The target is the beta subunit of integration host factor, a DNA-bending protein, from Alphaproteobacteria. Its binding site spans helices and strands, with hydrophobic side chains bordered by charged ones.

Target sequence: MIKSELVLRIAERNPHLYQRDVEILVNAILDTIADALARGDRVELRGFGAFSVKRREARRGRNPRTGEAVAVSEKAIPVFKTGKEMRQRLNAAGIGEGQAEEA

Starting minibinder, 92 residues in three helices: SKEDLAPGSFIGQVLRVIKRLHKKFGLSYEQKEDIVVLAAQTLFTLVYMMMAEELPSEESKRKLEEITDEMFKRYIERMKRALKEFLKAEGQ

The two are predicted to dock like this:
Amino acid sequence: MIKSELVLRIAERNPHLYQRDVEILVNAILDTIADALARGDRVELRGFGAFSVKRREARRGRNPRTGEAVAVSEKAIPVFKTGKEMRQRLNAAGIGEGQAEEA
Amino acid sequence: SKEDLAPGSFIGQVLRVIKRLHKKFGLSYEQKEDIVVLAAQTLFTLVYMMMAEELPSEESKRKLEEITDEMFKRYIERMKRALKEFLKAEGQ
Repeated sequence: MIKSELVLRIAERNPHLYQRDVEILVNAILDTIADALARGDRVELRGFGAFSVKRREARRGRNPRTGEAVAVSEKAIPVFKTGKEMRQRLNAAGIGEGQAEEA
Repeated sequence: SKEDLAPGSFIGQVLRVIKRLHKKFGLSYEQKEDIVVLAAQTLFTLVYMMMAEELPSEESKRKLEEITDEMFKRYIERMKRALKEFLKAEGQ
């Protein structure tokens, strides 16, 4: 879902490229990031932030026989953490704080 | 620049993708630059999409997009420089 939306956005920025070529290259880049994250590595955009995996802790190993109501949630969730410079720019633009108050 | 080529660096990851594609397809320098640009666009668009999902207003999303686009343009220049240095070291 998010991958196909990403491909469309990139294709719009590159109207001189065939969408198939855009898709192949975007997939190669995303797979590289995904493979690194799957190994437990970080993918750093020095000066901007980093992609990493946030582990949602499961309380115990799940056993469907025992009926522990804890969902097996040890799946890794990719997150992007902004670096200091990017965070400063976002704060100066009022994005994180001002928007939280608009309710 | 040395840190840009580190294994955990996005720039380093992209350069390794380019190396693999070059071995398979025989890329020109201009094609390698096109891949650099596309990789940066992919990454910053992904960052935008991930962060914009948490924003409540279209005004905030537009401001975020402006910031990410500005940073993307600067990042492309770093990546192009890193590509040149990488190919020089590889093509001795």

All structures and binding effects described here, however plausible, are computed and not measured. Each variant is made from, and compared with, the best design so far, called the incumbent.

F10R/T42F/T68A is predicted to destabilize the complex severely. In the starting binder, Phe10 lies against target Ile29, Ile33, Val43 and Leu45, Thr42 meets target Leu6 and Leu30, and Thr68 is peripheral. The variant cannot be placed reliably, so buried charge at position 10 and crowding at 42 are only possible causes.

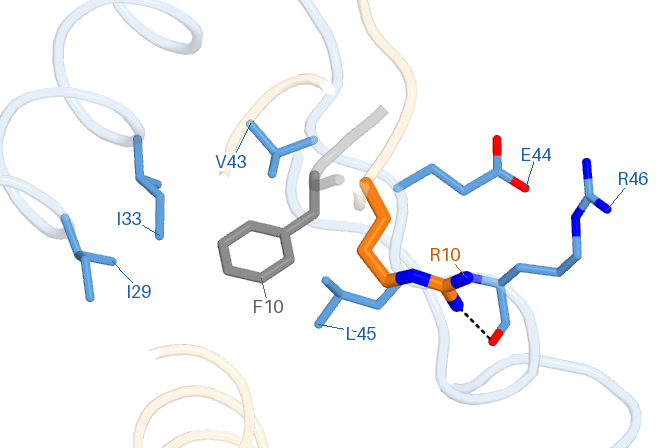
F10R near target Ile29, Ile33, Val43 and Leu45, with the old side chain gray, the new one orange and target residues blue. Here and below, any dashes link polar atoms that lie close in one sampled model; the text counts only contacts that most of the models share.

D34T/A39E is expected to help greatly and becomes the incumbent. Binder Ala39 reaches only target Ile29, whereas Glu39 also reaches Leu25, presumably using the nonpolar stem of its longer side chain. Position 34 has no lasting contact in either form, and the salt bridge to target Arg13 passes from binder Asp69 to Glu65. Neither replacement can take sole credit.

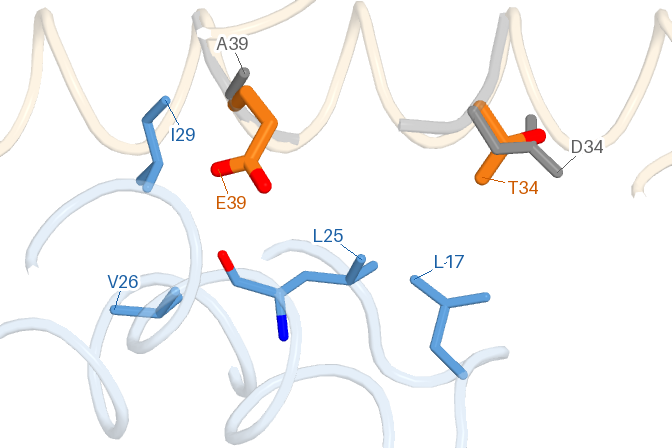
D34T/A39E beside target Leu17, Leu25, Val26 and Ile29.

With Q41F/M71L, the modelled interface deteriorates sharply. Binder Phe41 rests on target Arg9, Ile10 and Arg13 but gives up glutamine's hydrogen bond to Asn14. Binder Leu71 keeps target Phe48 and Met86 while losing methionine's reach to Arg89. Either loss may outweigh the added packing.

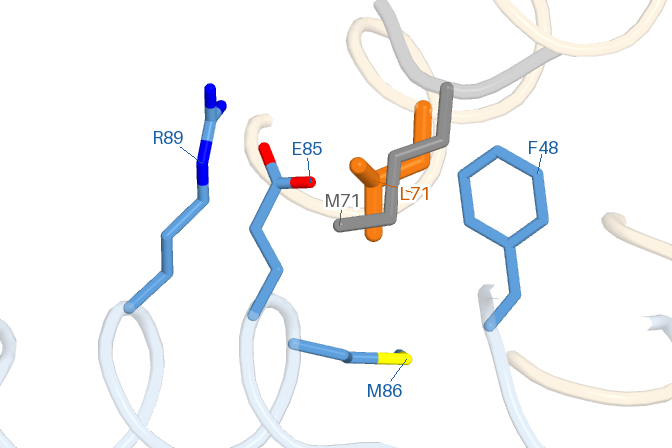
M71L among target Phe48, Glu85, Met86 and Arg89.

G8N/E39A is predicted to be damaging. Binder Asn8 keeps the backbone hydrogen bond to target Glu44 and adds further bonding and packing there. Binder Ala39, however, lets go of target Leu25, and binder Thr42 leaves target Leu6, suggesting a poorer fit along the binder's second helix.

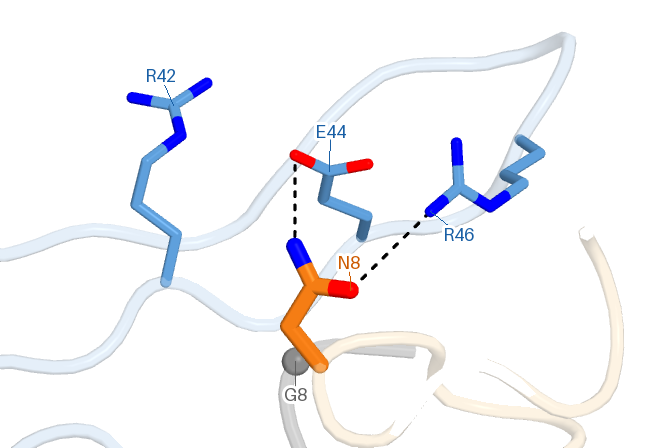
G8N next to target Arg42, Glu44 and Arg46.

V17A/T45Y is expected to hurt. Binder Val17 covers target Ala28, Ile29 and Thr32, a patch that alanine seems too short to reach. Binder Tyr45 stays on target Leu6 and Arg9 but lacks threonine's contact with Ile10 and its hydrogen bond to Arg13.

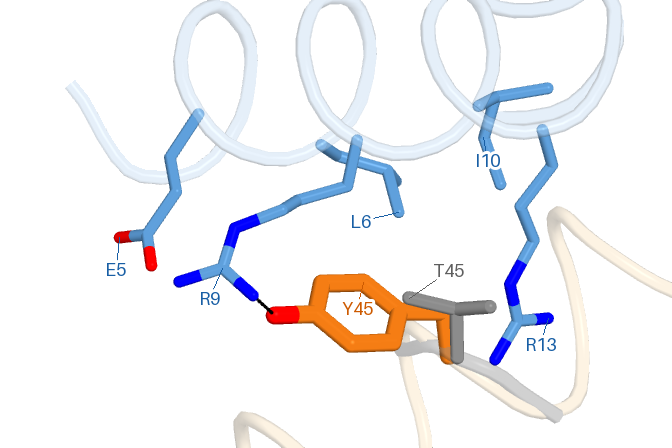
T45Y with target Leu6, Arg9, Ile10 and Arg13.

R20V/Q41T/S60H is predicted to be highly damaging. Binder Thr41 touches target Ile10 in place of bonding to Asn14, binder Val20 loses only glancing contacts, and His60 settles against target Ile95. Both variants that replace Gln41 lose its hydrogen bond, which suggests that the amide matters, though neither isolates it.

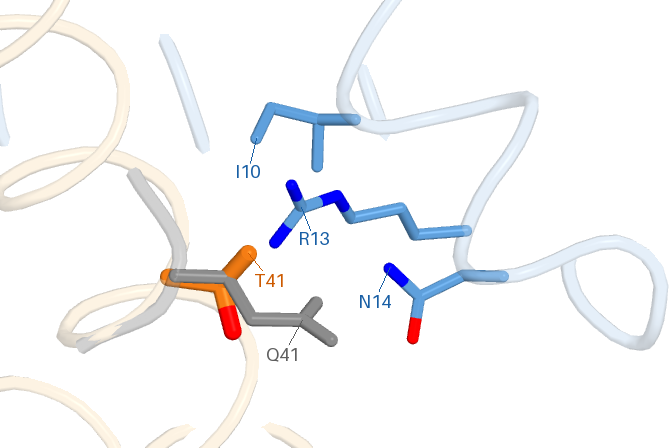
Q41T near target Ile10, Arg13 and Asn14.

For G8K/T42R/E65Q, the prediction is a strongly destabilized complex, with no dependable placement of the binder. The incumbent's Thr42 is enclosed by target Leu6, Ile10, Val26 and Ile29, an unlikely home for a long, charged arginine. Binder Gln65 also lacks the charge that pairs Glu65 with target Arg13.

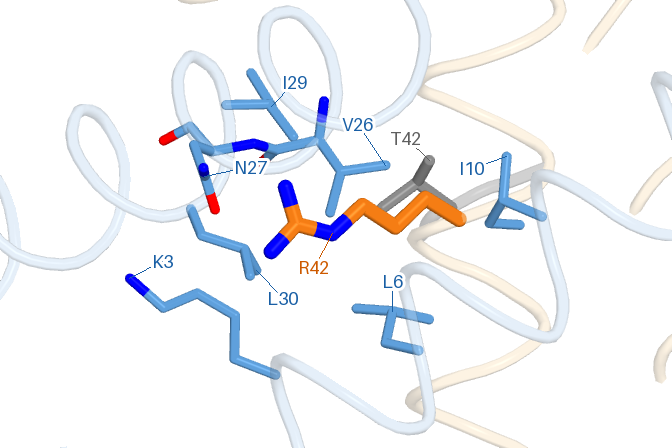
T42R, laid onto the incumbent's pose, amid target Leu6, Ile10, Val26 and Ile29.

E54S/P56R is predicted to be tolerated, with no real change, so the incumbent stays. Binder Glu54 only grazes target Gly98 and Gln99, and neither Pro56 nor the new residues engage the target steadily. Little appears to be at stake here.

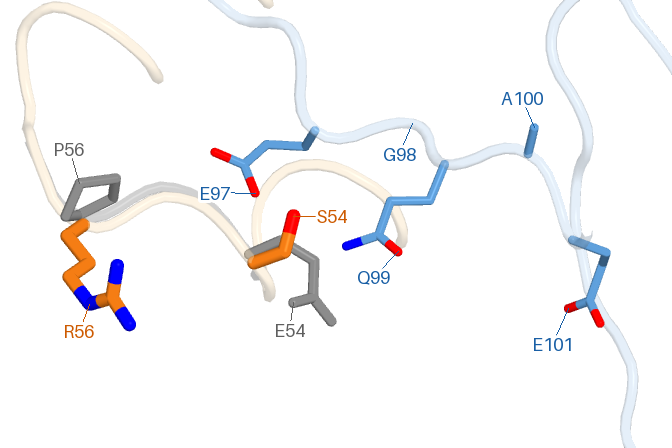
E54S/P56R and the target stretch from Glu97 to Glu101.

The modelled interface deteriorates with S9R/M49V/E54T. Binder Met49 stretches across target Ile2, Glu5, Leu6 and Arg9, while the shorter valine merely brushes Arg9. The binder's new Arg9 forms a salt bridge with target Glu44, but the nearby positive charge of target Arg46 may offset it. Binder Thr54 makes no lasting contact.

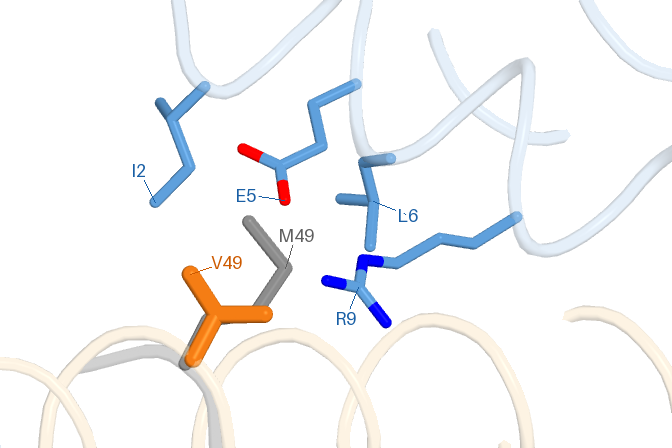
M49V facing target Ile2, Glu5, Leu6 and Arg9.

G8Y/T45R/R74N is expected neither to help nor to hurt and is not kept. Binder Tyr8 preserves the backbone bond to target Glu44 and adds packing. Binder Arg45 still lies on target Leu6 and Arg9, despite the latter's like charge. Replacing binder Arg74 removes both an attraction to target Glu85 and a repulsion from Arg89, so gains and losses may cancel.

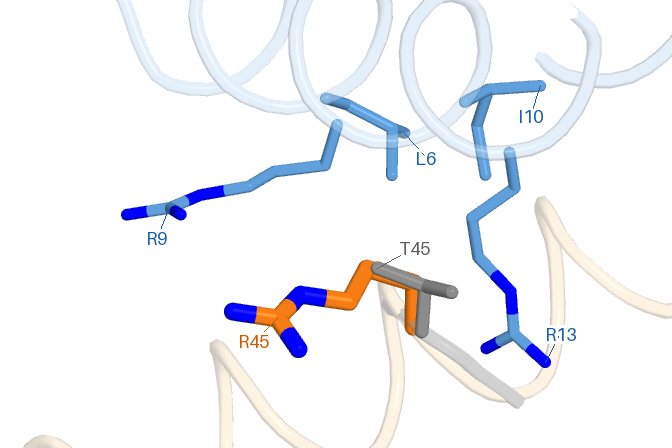
T45R beside target Leu6, Arg9, Ile10 and Arg13.

E39D/K63R is predicted to destabilize the complex. Binder Asp39 keeps the negative charge but falls short of target Leu25, hinting that length matters there. Binder Arg63 also loosens lysine's contact with target Ile95, so the cost may be shared.

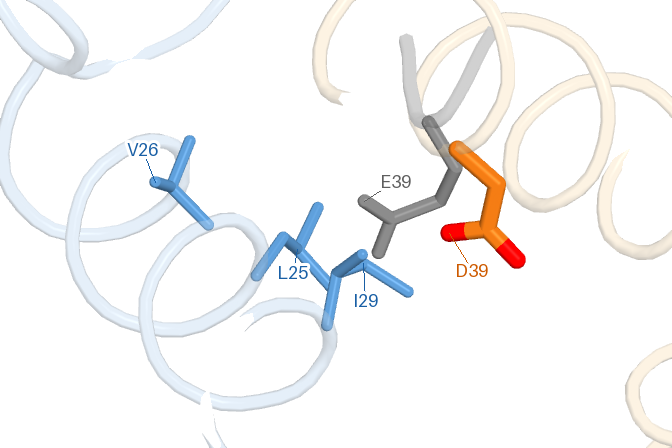
E39D against target Leu25, Val26 and Ile29.

D4P/V17L/R78L is predicted to be damaging. Binder Pro4 cannot keep aspartate's salt bridge to target Arg46, and binder Leu78 gives up a hydrogen bond to that residue's backbone, though it also removes a like charge. Binder Leu17 holds target Ala28 but leaves Ile29 and Thr32. The backbone bonds from binder Gly8 and Phe10 to target Glu44 vanish too, suggesting that this edge of the interface loosens.

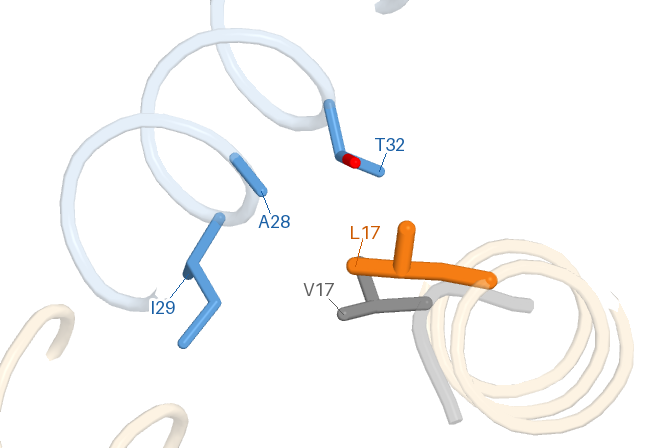
V17L beside target Ala28, Ile29 and Thr32.

E39A/K63R is expected to hurt. Here binder Arg63 holds target Ile95 and hydrogen-bonds to the backbone of Ala93, making position 39 the likelier cause. As with aspartate, alanine misses target Leu25, while binder Leu38 loses target Ile10 and binder Thr42 loses target Leu6 and Val26.

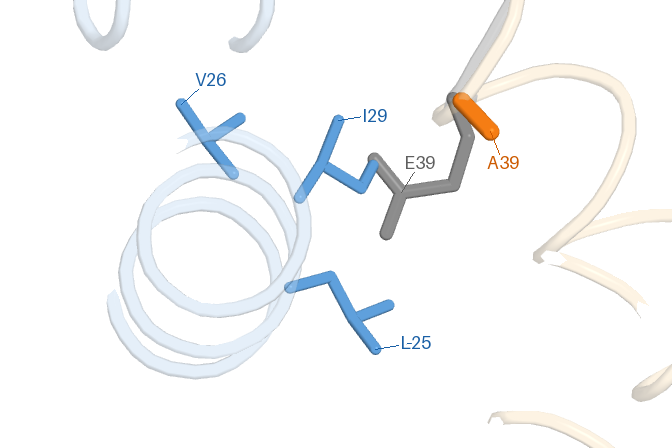
E39A against target Leu25, Val26 and Ile29.

With L38I/L43A, the modelled interface improves, and both replacements join the incumbent. Binder Ile38 retains target Ile10 and Leu25 and adds Asn14 and Leu17, perhaps because its branching suits that surface. Binder Ala43 largely withdraws from target Leu45 and Phe51. The smaller residue may let the helix settle, but the two effects are not separated.

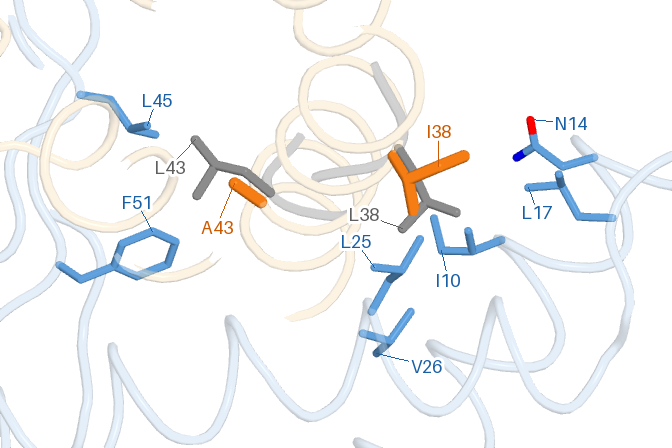
L38I/L43A with target Ile10, Asn14, Leu17, Leu25, Leu45 and Phe51.

F10Y/Q13L/E39A is predicted to be tolerated without benefit, leaving the incumbent in place. Binder Tyr10 reproduces phenylalanine's contacts, and Leu13 extends from target Thr32 to Ile33 and Val43. That added hydrophobic packing may compensate for binder Ala39 again losing target Leu25.

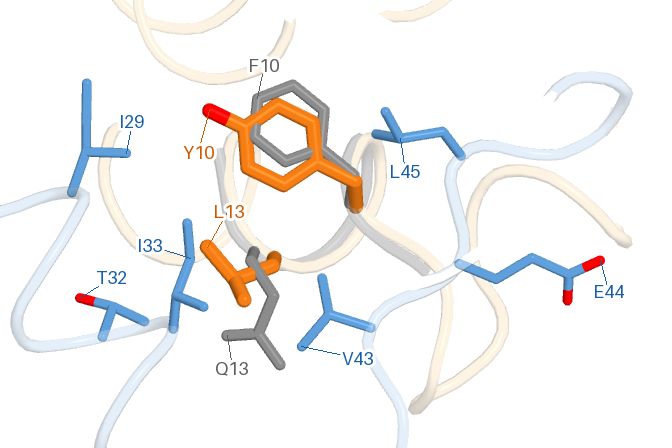
F10Y/Q13L near target Ile29, Thr32, Ile33, Val43 and Leu45.

V14W/L21F/T45M is expected to hurt badly. Binder Trp14 adds target Ala28 to valine's contact with Ile29, binder Phe21 remains marginal, and Met45 keeps target Leu6 and Arg9. These contacts do not explain so large a drop. The extra bulk may shift the second helix, since binder Ile38, Glu39 and Thr42 lose target Asn14, Leu25 and Val26, respectively.

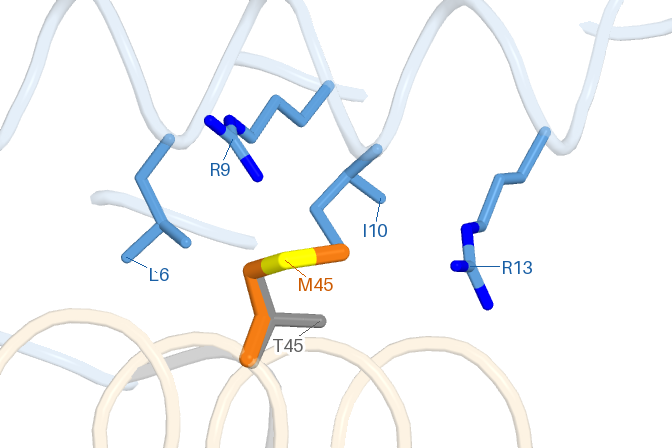
T45M alongside target Leu6, Arg9, Ile10 and Arg13.

V17L/V47G/F72M is predicted to be advantageous and becomes the incumbent. Binder Gly47 gives up most of valine's packing against target Phe48, Phe51 and Phe80, but binder Met51 now reaches Phe48 and Phe80, possibly using the freed space. Binder Leu17 meets target Ala28, as valine does in the previous incumbent, and Met72 only skims target Arg13. The gain belongs to the three replacements together.

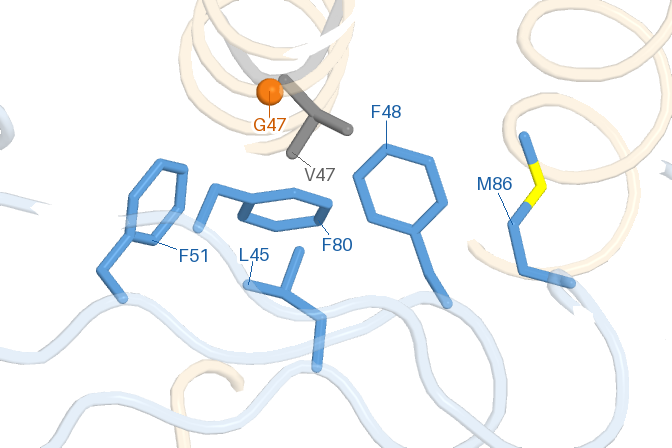
V47G among target Leu45, Phe48, Phe51, Phe80 and Met86.

The best design overall carries V17L/D34T/L38I/A39E/L43A/V47G/F72M. Its interface is confidently modelled and is predicted to be far better than that of the start.

Final sequence: SKEDLAPGSFIGQVLRLIKRLHKKFGLSYEQKETIVVIEAQTAFTLGYMMMAEELPSEESKRKLEEITDEMMKRYIERMKRALKEFLKAEGQ

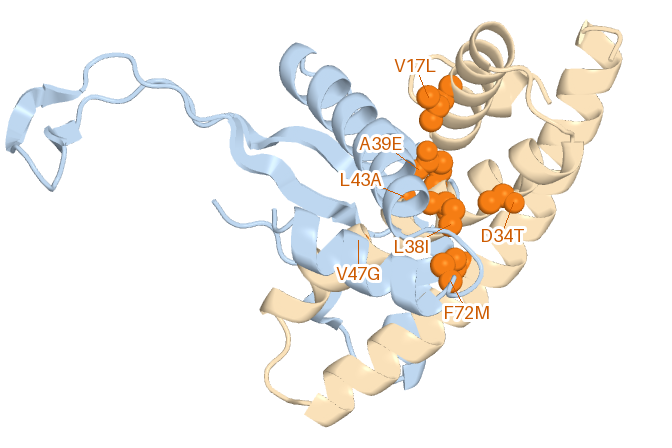
The whole final complex, with the target pale blue, the binder pale orange and side chains that differ from the start as orange spheres.

The predictions favor a binder whose second helix fits closely against the target's hydrophobic surface. That means isoleucine at binder position 38, a side chain at 39 long enough to reach target Leu25, as glutamate is, glutamine at 41 to bond with target Asn14, and compact threonine at 42. Small residues at 43 and 47 appear in favored combinations, alongside long methionines at 49 to 51. On the flanking helices, the models support an aromatic ring at 10 with its backbone bonded to target Glu44, valine or leucine at 17, Met71 against target Phe48 and Met86, and acidic residues facing target Arg13 and Arg89.

The predictions disfavor variants with bulk at binder position 42, charge at 10, a replaced Gln41, shortened side chains at 17 or 49, an uncompensated shortening at 39, loss of the bonds to both target Glu44 and Arg46, or joint enlargement of binder positions 14, 21 and 45. Because the replacements come in groups, these preferences remain inferences.